# A helical minibinder against a protein tyrosine phosphatase

The starting design was an 81-residue minibinder that rested its first and third helices against the target, a protein tyrosine phosphatase.

Target sequence: MIKNVLIVCHANVCRSPAAEQLFRERLSEQTGSRPESFQSAGLRARDGDDMDPVMQWLLAERGVKVGGHQSRRLTSRLVRSADLVLVTERRQVAAVERIEPTARGKVYALGNWENSDVSDPHGLHESAYRQSLELMDRMVKGWLSRICQ

Starting binder: SKEREEVLEKSRKEFRKIFEDLKTATIEEGRELLEPVLKELEKMLSKTKNEKVKELLEQIMNIEKNLFKAHVKRKRAEAAQ

Co-folded model of the target and the binder:
């Protein structure tokens, strides 16, 4: 049913590309209906930046493959092409709907099931990255259990 | 595995040190910091028979290269101001 999942954060260098890779990695643990693609973008992203190196390191540490990410600005077309849009902060739902009003009804917070946000760890101590990564990994598993029915 | 955990522990210490040292390094100093780390990782890669450890080492090497690339971008942006 859900084929294309788009994850959105502010800059597309830390949170949303990490969640994207976590979705890909954790998908192999699921049975049943499966998404075909995971992608990410940022509300205020610059194009062409690599994922944050600290986040890359922490993903590799957890056995999650990394590589190939380049940041990109969220566009109305990306939102329209997605079946599900997941934002890292609850306030960003409205921001996505302002860019593409027809997305109303398919935009949710990544932390929807926990009623929480993923704080931006960029530029902070490693412990902030670990906390955000732990939260996102749990949130990703929760979403996969629901969409891979 | 024991081998994977040993690689992670050693590489974590090296990554943290380089990350801090790059904050005050020039582009050339940064290259000099990364060069021995990459050579050691390549040596470890050539010696291991564990495919999962090979994959980890390749990822760590790529991450260290990306750390240096980000350093170069930062320094060039500062010089352009």

The binder's F15, F19, I63 and L67 covered a hydrophobic patch formed by the target's P53, V54 and W57. Around it, the binder's R12, R16 and K69 formed salt bridges with the target's E61, E126 and D50, respectively.

All structures and outcomes here were computed, not measured. Each trial altered the best design so far, called the baseline, and changes always refer to binder residues.

## Trial 1: R12V

R12, on helix 1, lay against the target's W57 and paired with E61, close to the like charge of R130. With valine there, the design came out far behind in the prediction. No reliable binding pose emerged, probably because a short, neutral side chain could neither cover the tryptophan nor pair with the glutamate.

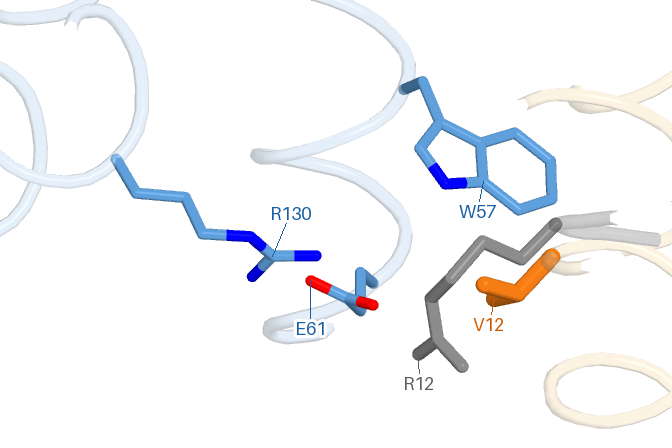
R12V, with the old side chain in gray, the new one in orange, and the target's W57, E61 and R130 in blue. Only one of the repeated predictions is pictured each time, with dashes for its possible hydrogen bonds; the text counts only contacts that most of the models share.

## Trial 2: L8F+Q59Y

L8 touched the target's E61, and Q59 hydrogen-bonded to the target backbone at V66. The pair underperformed badly in silico. F8 met the target's W57 and A60, while Y59 kept the backbone bond and added A60 and K65. The binder's R4 lost its hydrogen bond to A60, so the added bulk may have crowded this edge.

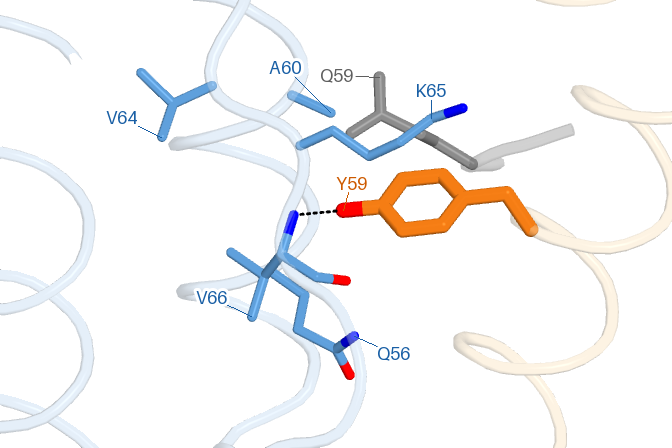
Q59Y beside the target's Q56, A60, V64, K65 and V66.

## Trial 3: L33M+V37I

L33 and V37 sat on helix 2, without lasting target contact. The variant finished about level with the baseline and was not kept. Neither replacement engaged the target, which likely explains the indifference.

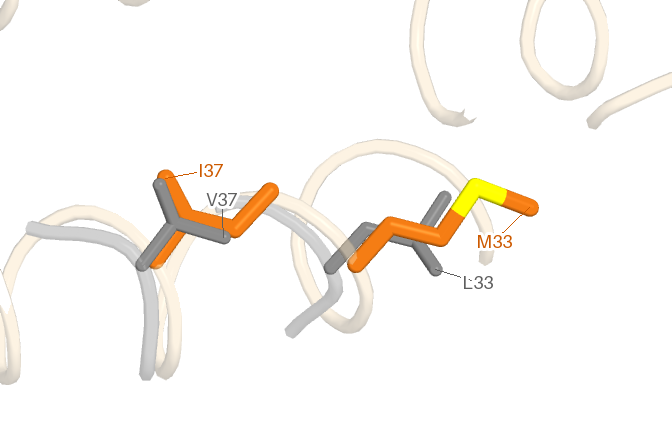
L33M+V37I, with no target residue near enough to draw.

## Trial 4: K73Q

K73, on helix 3, grazed the target's loop at G48 and D49. Glutamine came out behind in the prediction. It made no stable contact, and removing a positive charge may have weakened the modelled attraction to this acidic loop.

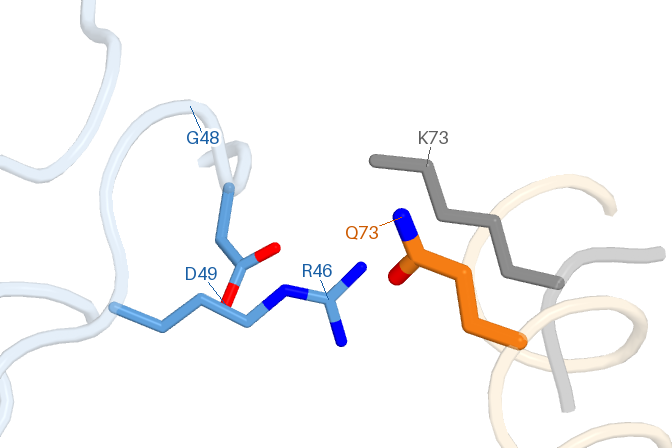
K73Q near the target's R46, G48 and D49.

## Trial 5: R16G

R16 paired with the target's E126, near R130. Glycine underperformed by a wide margin in silico. It had no lasting target contact, although the binder's R12 picked up E126. Losing the side chain probably hurt, and glycine also tends to destabilize helices.

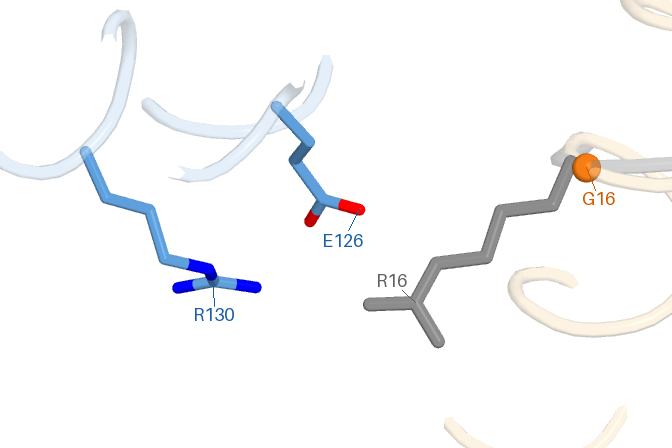
R16G with the target's E126 and R130.

## Trial 6: N66H

N66, on helix 3, hydrogen-bonded to the target's Q56. Histidine came out ahead in the prediction, and N66H entered the baseline. The bond to Q56 survived, while both H66 and the binder's K69 now pressed against the target's D50. The ring seems to have added packing without sacrificing polar bonding.

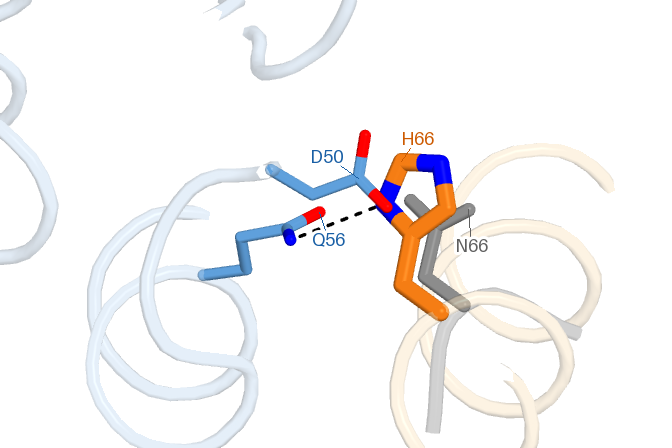
N66H with the target's D50 and Q56.

## Trial 7: S11L+H66K

S11 lay against the target's W57, and H66 touched D50 and Q56. The prediction was essentially unchanged, so the baseline stayed. L11 only brushed W57, while K66 kept histidine's partners and added a salt bridge to D50. Helix 1 gained contacts through F19 and E20 but lost some through R12 and F15, and these shifts may have cancelled out.

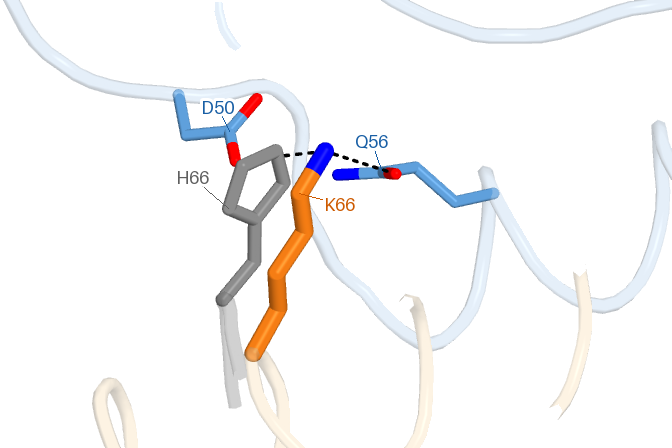
H66K beside the target's D50 and Q56.

## Trial 8: L8V+R16H

In this baseline, L8 touched the target's W57, and R16 still paired with E126. Together the changes underperformed in silico. V8 contacted W57 and E61, and H16 reached E126 with only a hydrogen bond. The missing salt bridge is a plausible cause, though valine's share was not isolated.

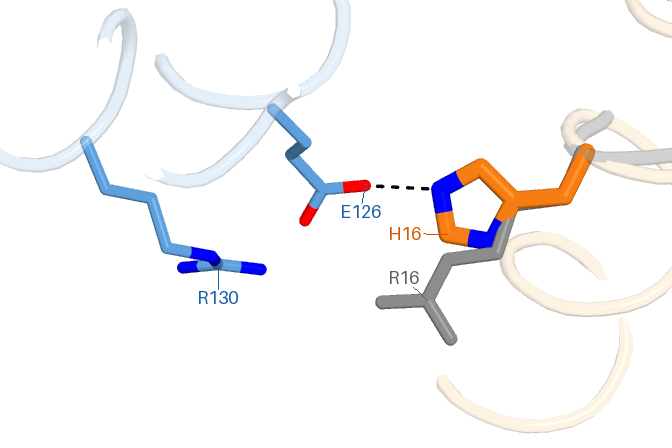
R16H near the target's E126 and R130.

## Trial 9: R12L+F15V

R12 engaged the target's W57 and E61, while F15 spanned P53, V54 and W57. This variant fell far behind in the prediction and could not be placed reliably on the target. Shrinking two neighbours of W57 while removing a charge probably left too little to anchor helix 1.

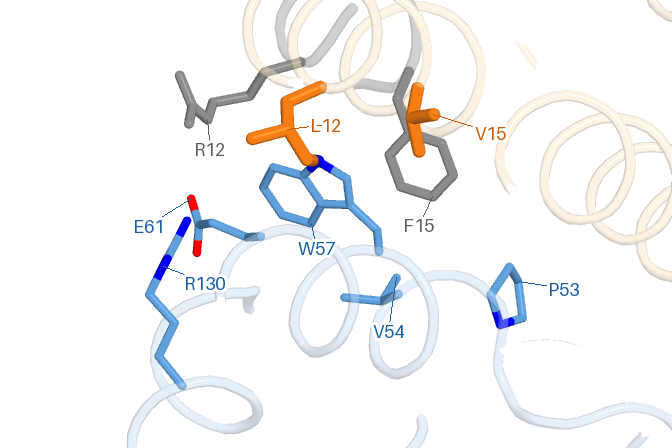
R12L+F15V with the target's P53, V54, W57, E61 and R130.

## Trial 10: L56Q+I63K

On helix 3, L56 skimmed the target's A60, and I63 nestled against P53, Q56 and W57. The polar pair underperformed severely in silico, leaving the pose uncertain. Burying lysine's charge against the hydrophobic patch is a likely cause, but L56Q may have contributed.

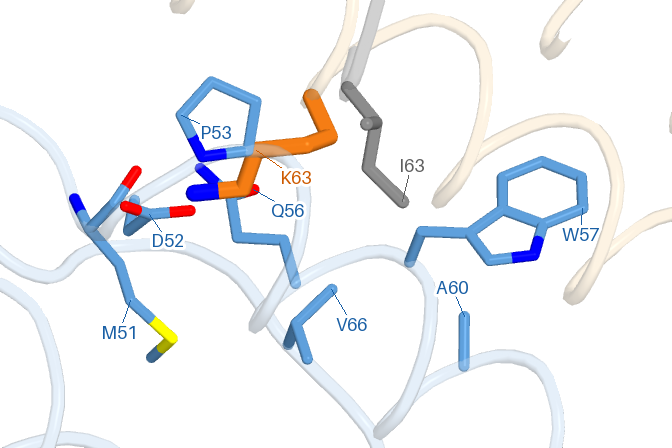
I63K, overlaid on the earlier design's pose, among target residues including P53, Q56 and W57.

## Trial 11: K65R

The binder's K65, on helix 3, had no lasting partner on the target. Arginine roughly tied with the baseline and was not carried forward. It found no partner either, and preserving the charge probably made this a quiet change.

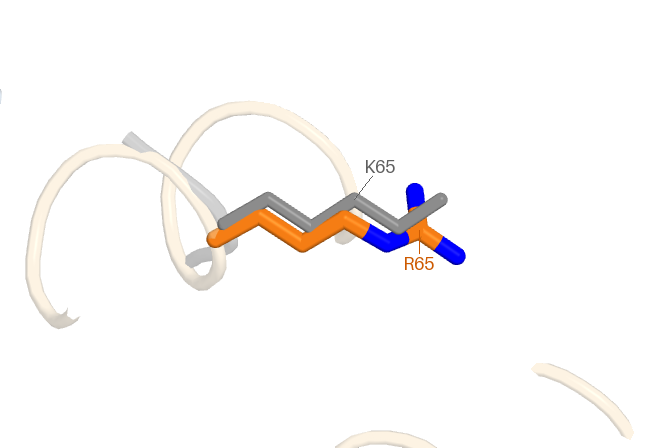
K65R, with no target residue within drawing range.

## Trial 12: H66K

H66 rested on the target's D50 and hydrogen-bonded to Q56. On its own, lysine came out far behind in the prediction. It kept both contacts and added a salt bridge to D50, but the binder's F15, Q59 and K69 lost contacts with the target's P53, V66 and D50, respectively. A longer, charged side chain may have unsettled the fit. S11L apparently offset the damage in trial 7, though the contacts leave the mechanism unclear.

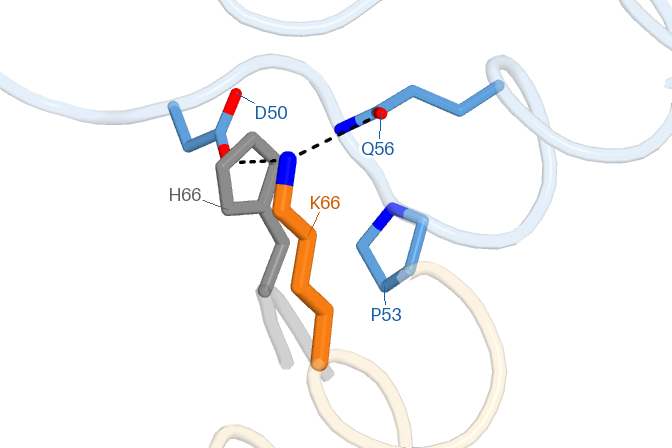
H66K with the target's D50, P53 and Q56.

## Trial 13: R12K+L67H

R12 contacted the target's W57 and E61, and L67 leaned on P53. The variant underperformed the baseline in silico. Both replacements kept the same partners, so the contacts do not explain the result. Losing arginine's flat end group or placing a polar ring against proline could each have mattered.

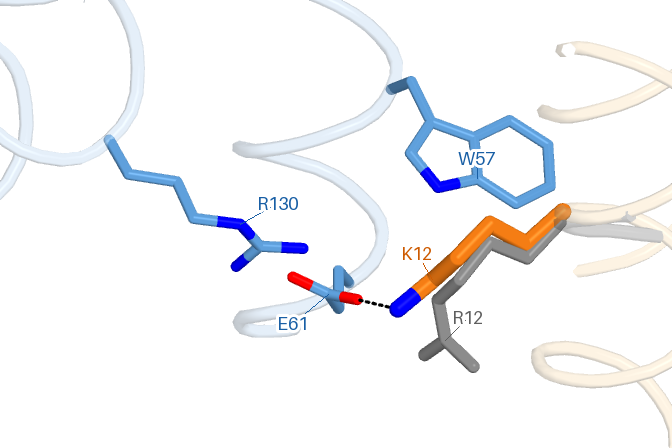
R12K beside the target's W57, E61 and R130.

## Trial 14: H66K+K73R

H66 touched the target's D50 and Q56, while K73 now formed a salt bridge with D49. The prediction put this pair far behind. K66 brought the same losses as in trial 12, and R73 traded the salt bridge for a position near the target's positively charged R46. Repulsion was possible, but H66K alone had already caused a large drop.

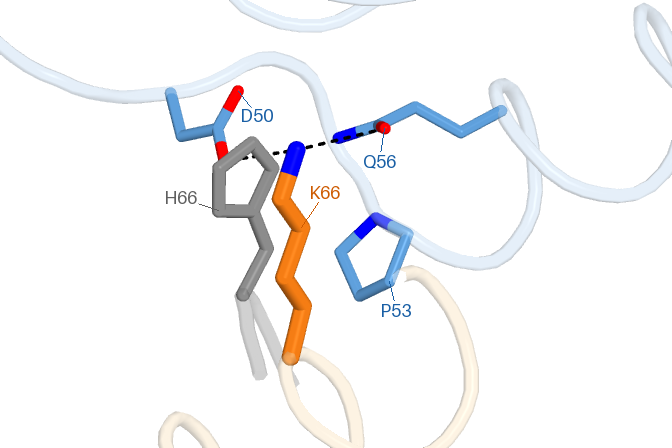
H66K near the target's D50, P53 and Q56.

## Trial 15: F15Y

F15 covered the target's P53, V54 and W57. Tyrosine underperformed heavily in silico. Of those contacts only V54 remained, suggesting that this nonpolar spot could not accommodate the added hydroxyl.

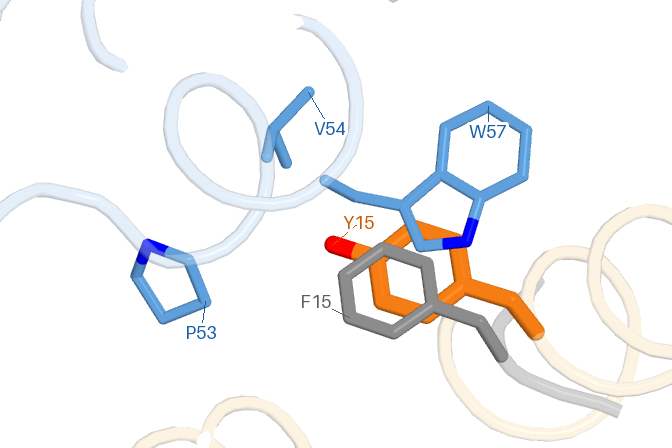
F15Y with the target's P53, V54 and W57.

## Trial 16: R12V

In the baseline carrying N66H, R12 still lay on the target's W57 and paired with E61. Valine again came out far behind in the prediction, with no dependable pose. The gain on helix 3 apparently could not replace this anchor on helix 1.

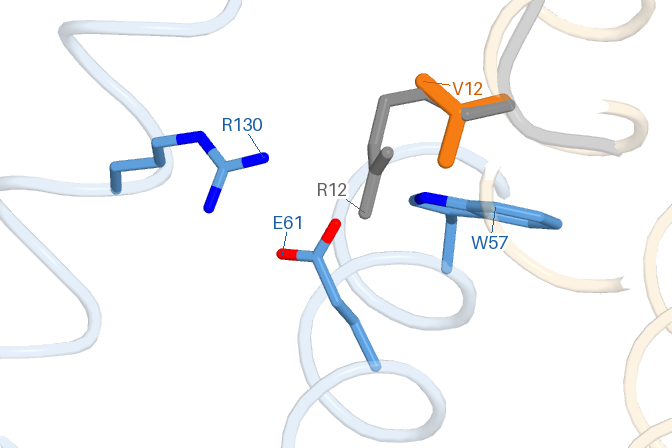
R12V, overlaid on the earlier design's pose, with the target's W57, E61 and R130.

## Trial 17: E14L+F19M

On helix 1, E14 had no stable target contact, and F19 touched the target's V54. The pair outperformed the baseline in silico, and both changes were kept. L14 stayed off the target, M19 retained V54, and the binder's L56 settled against the target's A60. Flexible methionine may have fitted better, or leucine may have steadied the helix, but neither was tried alone.

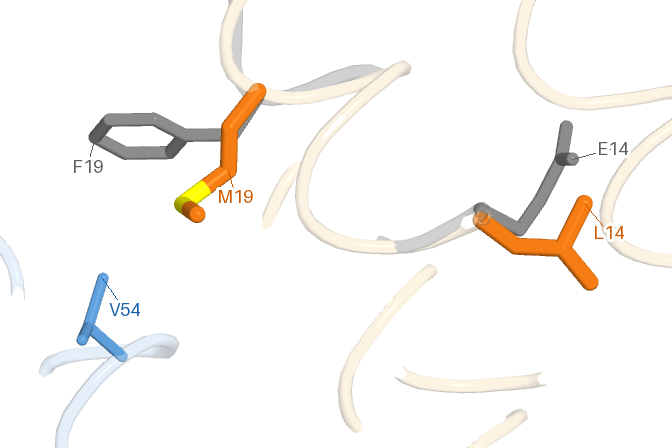
E14L+F19M with the target's V54.

## The final design and what the target favors

The best design carried E14L+F19M+N66H and came out far ahead of the start in the prediction, with a confidently modelled interface.

Final binder: SKEREEVLEKSRKLFRKIMEDLKTATIEEGRELLEPVLKELEKMLSKTKNEKVKELLEQIMNIEKHLFKAHVKRKRAEAAQ

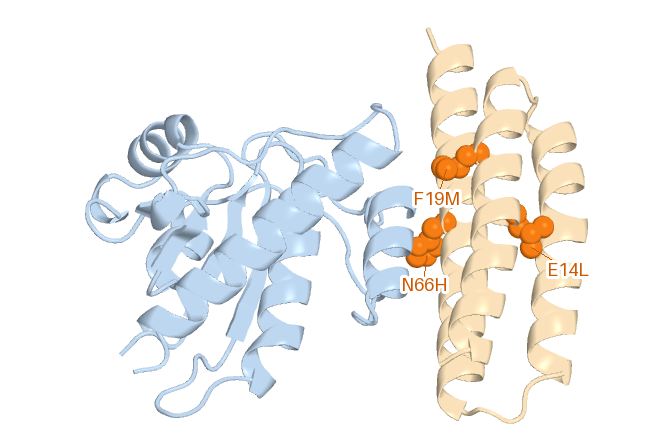
The final complex, with the target in pale blue, the binder in pale orange, and side chains that differ from the start as orange spheres.

The predictions favor nonpolar cover for the target's P53, V54 and W57: phenylalanine at binder position 15 and isoleucine at 63, flanked by methionine at 19 and leucine at 67. Around that patch they favor positive charges facing acidic target residues, with arginine at 12 for E61, arginine at 16 for E126, and lysine at 73 for D49. Histidine was the preferred residue at 66, between the target's D50 and Q56. The binder's R4 and Q59 bonded to the target backbone and K69 paired with D50, though none was varied alone.

The predictions argue against short side chains at 12 or 16, a hydroxyl at 15, lysine at 66 without a compensating change, and probably charge at 63. An added salt bridge or a larger ring is best judged by whether the surrounding contacts survive.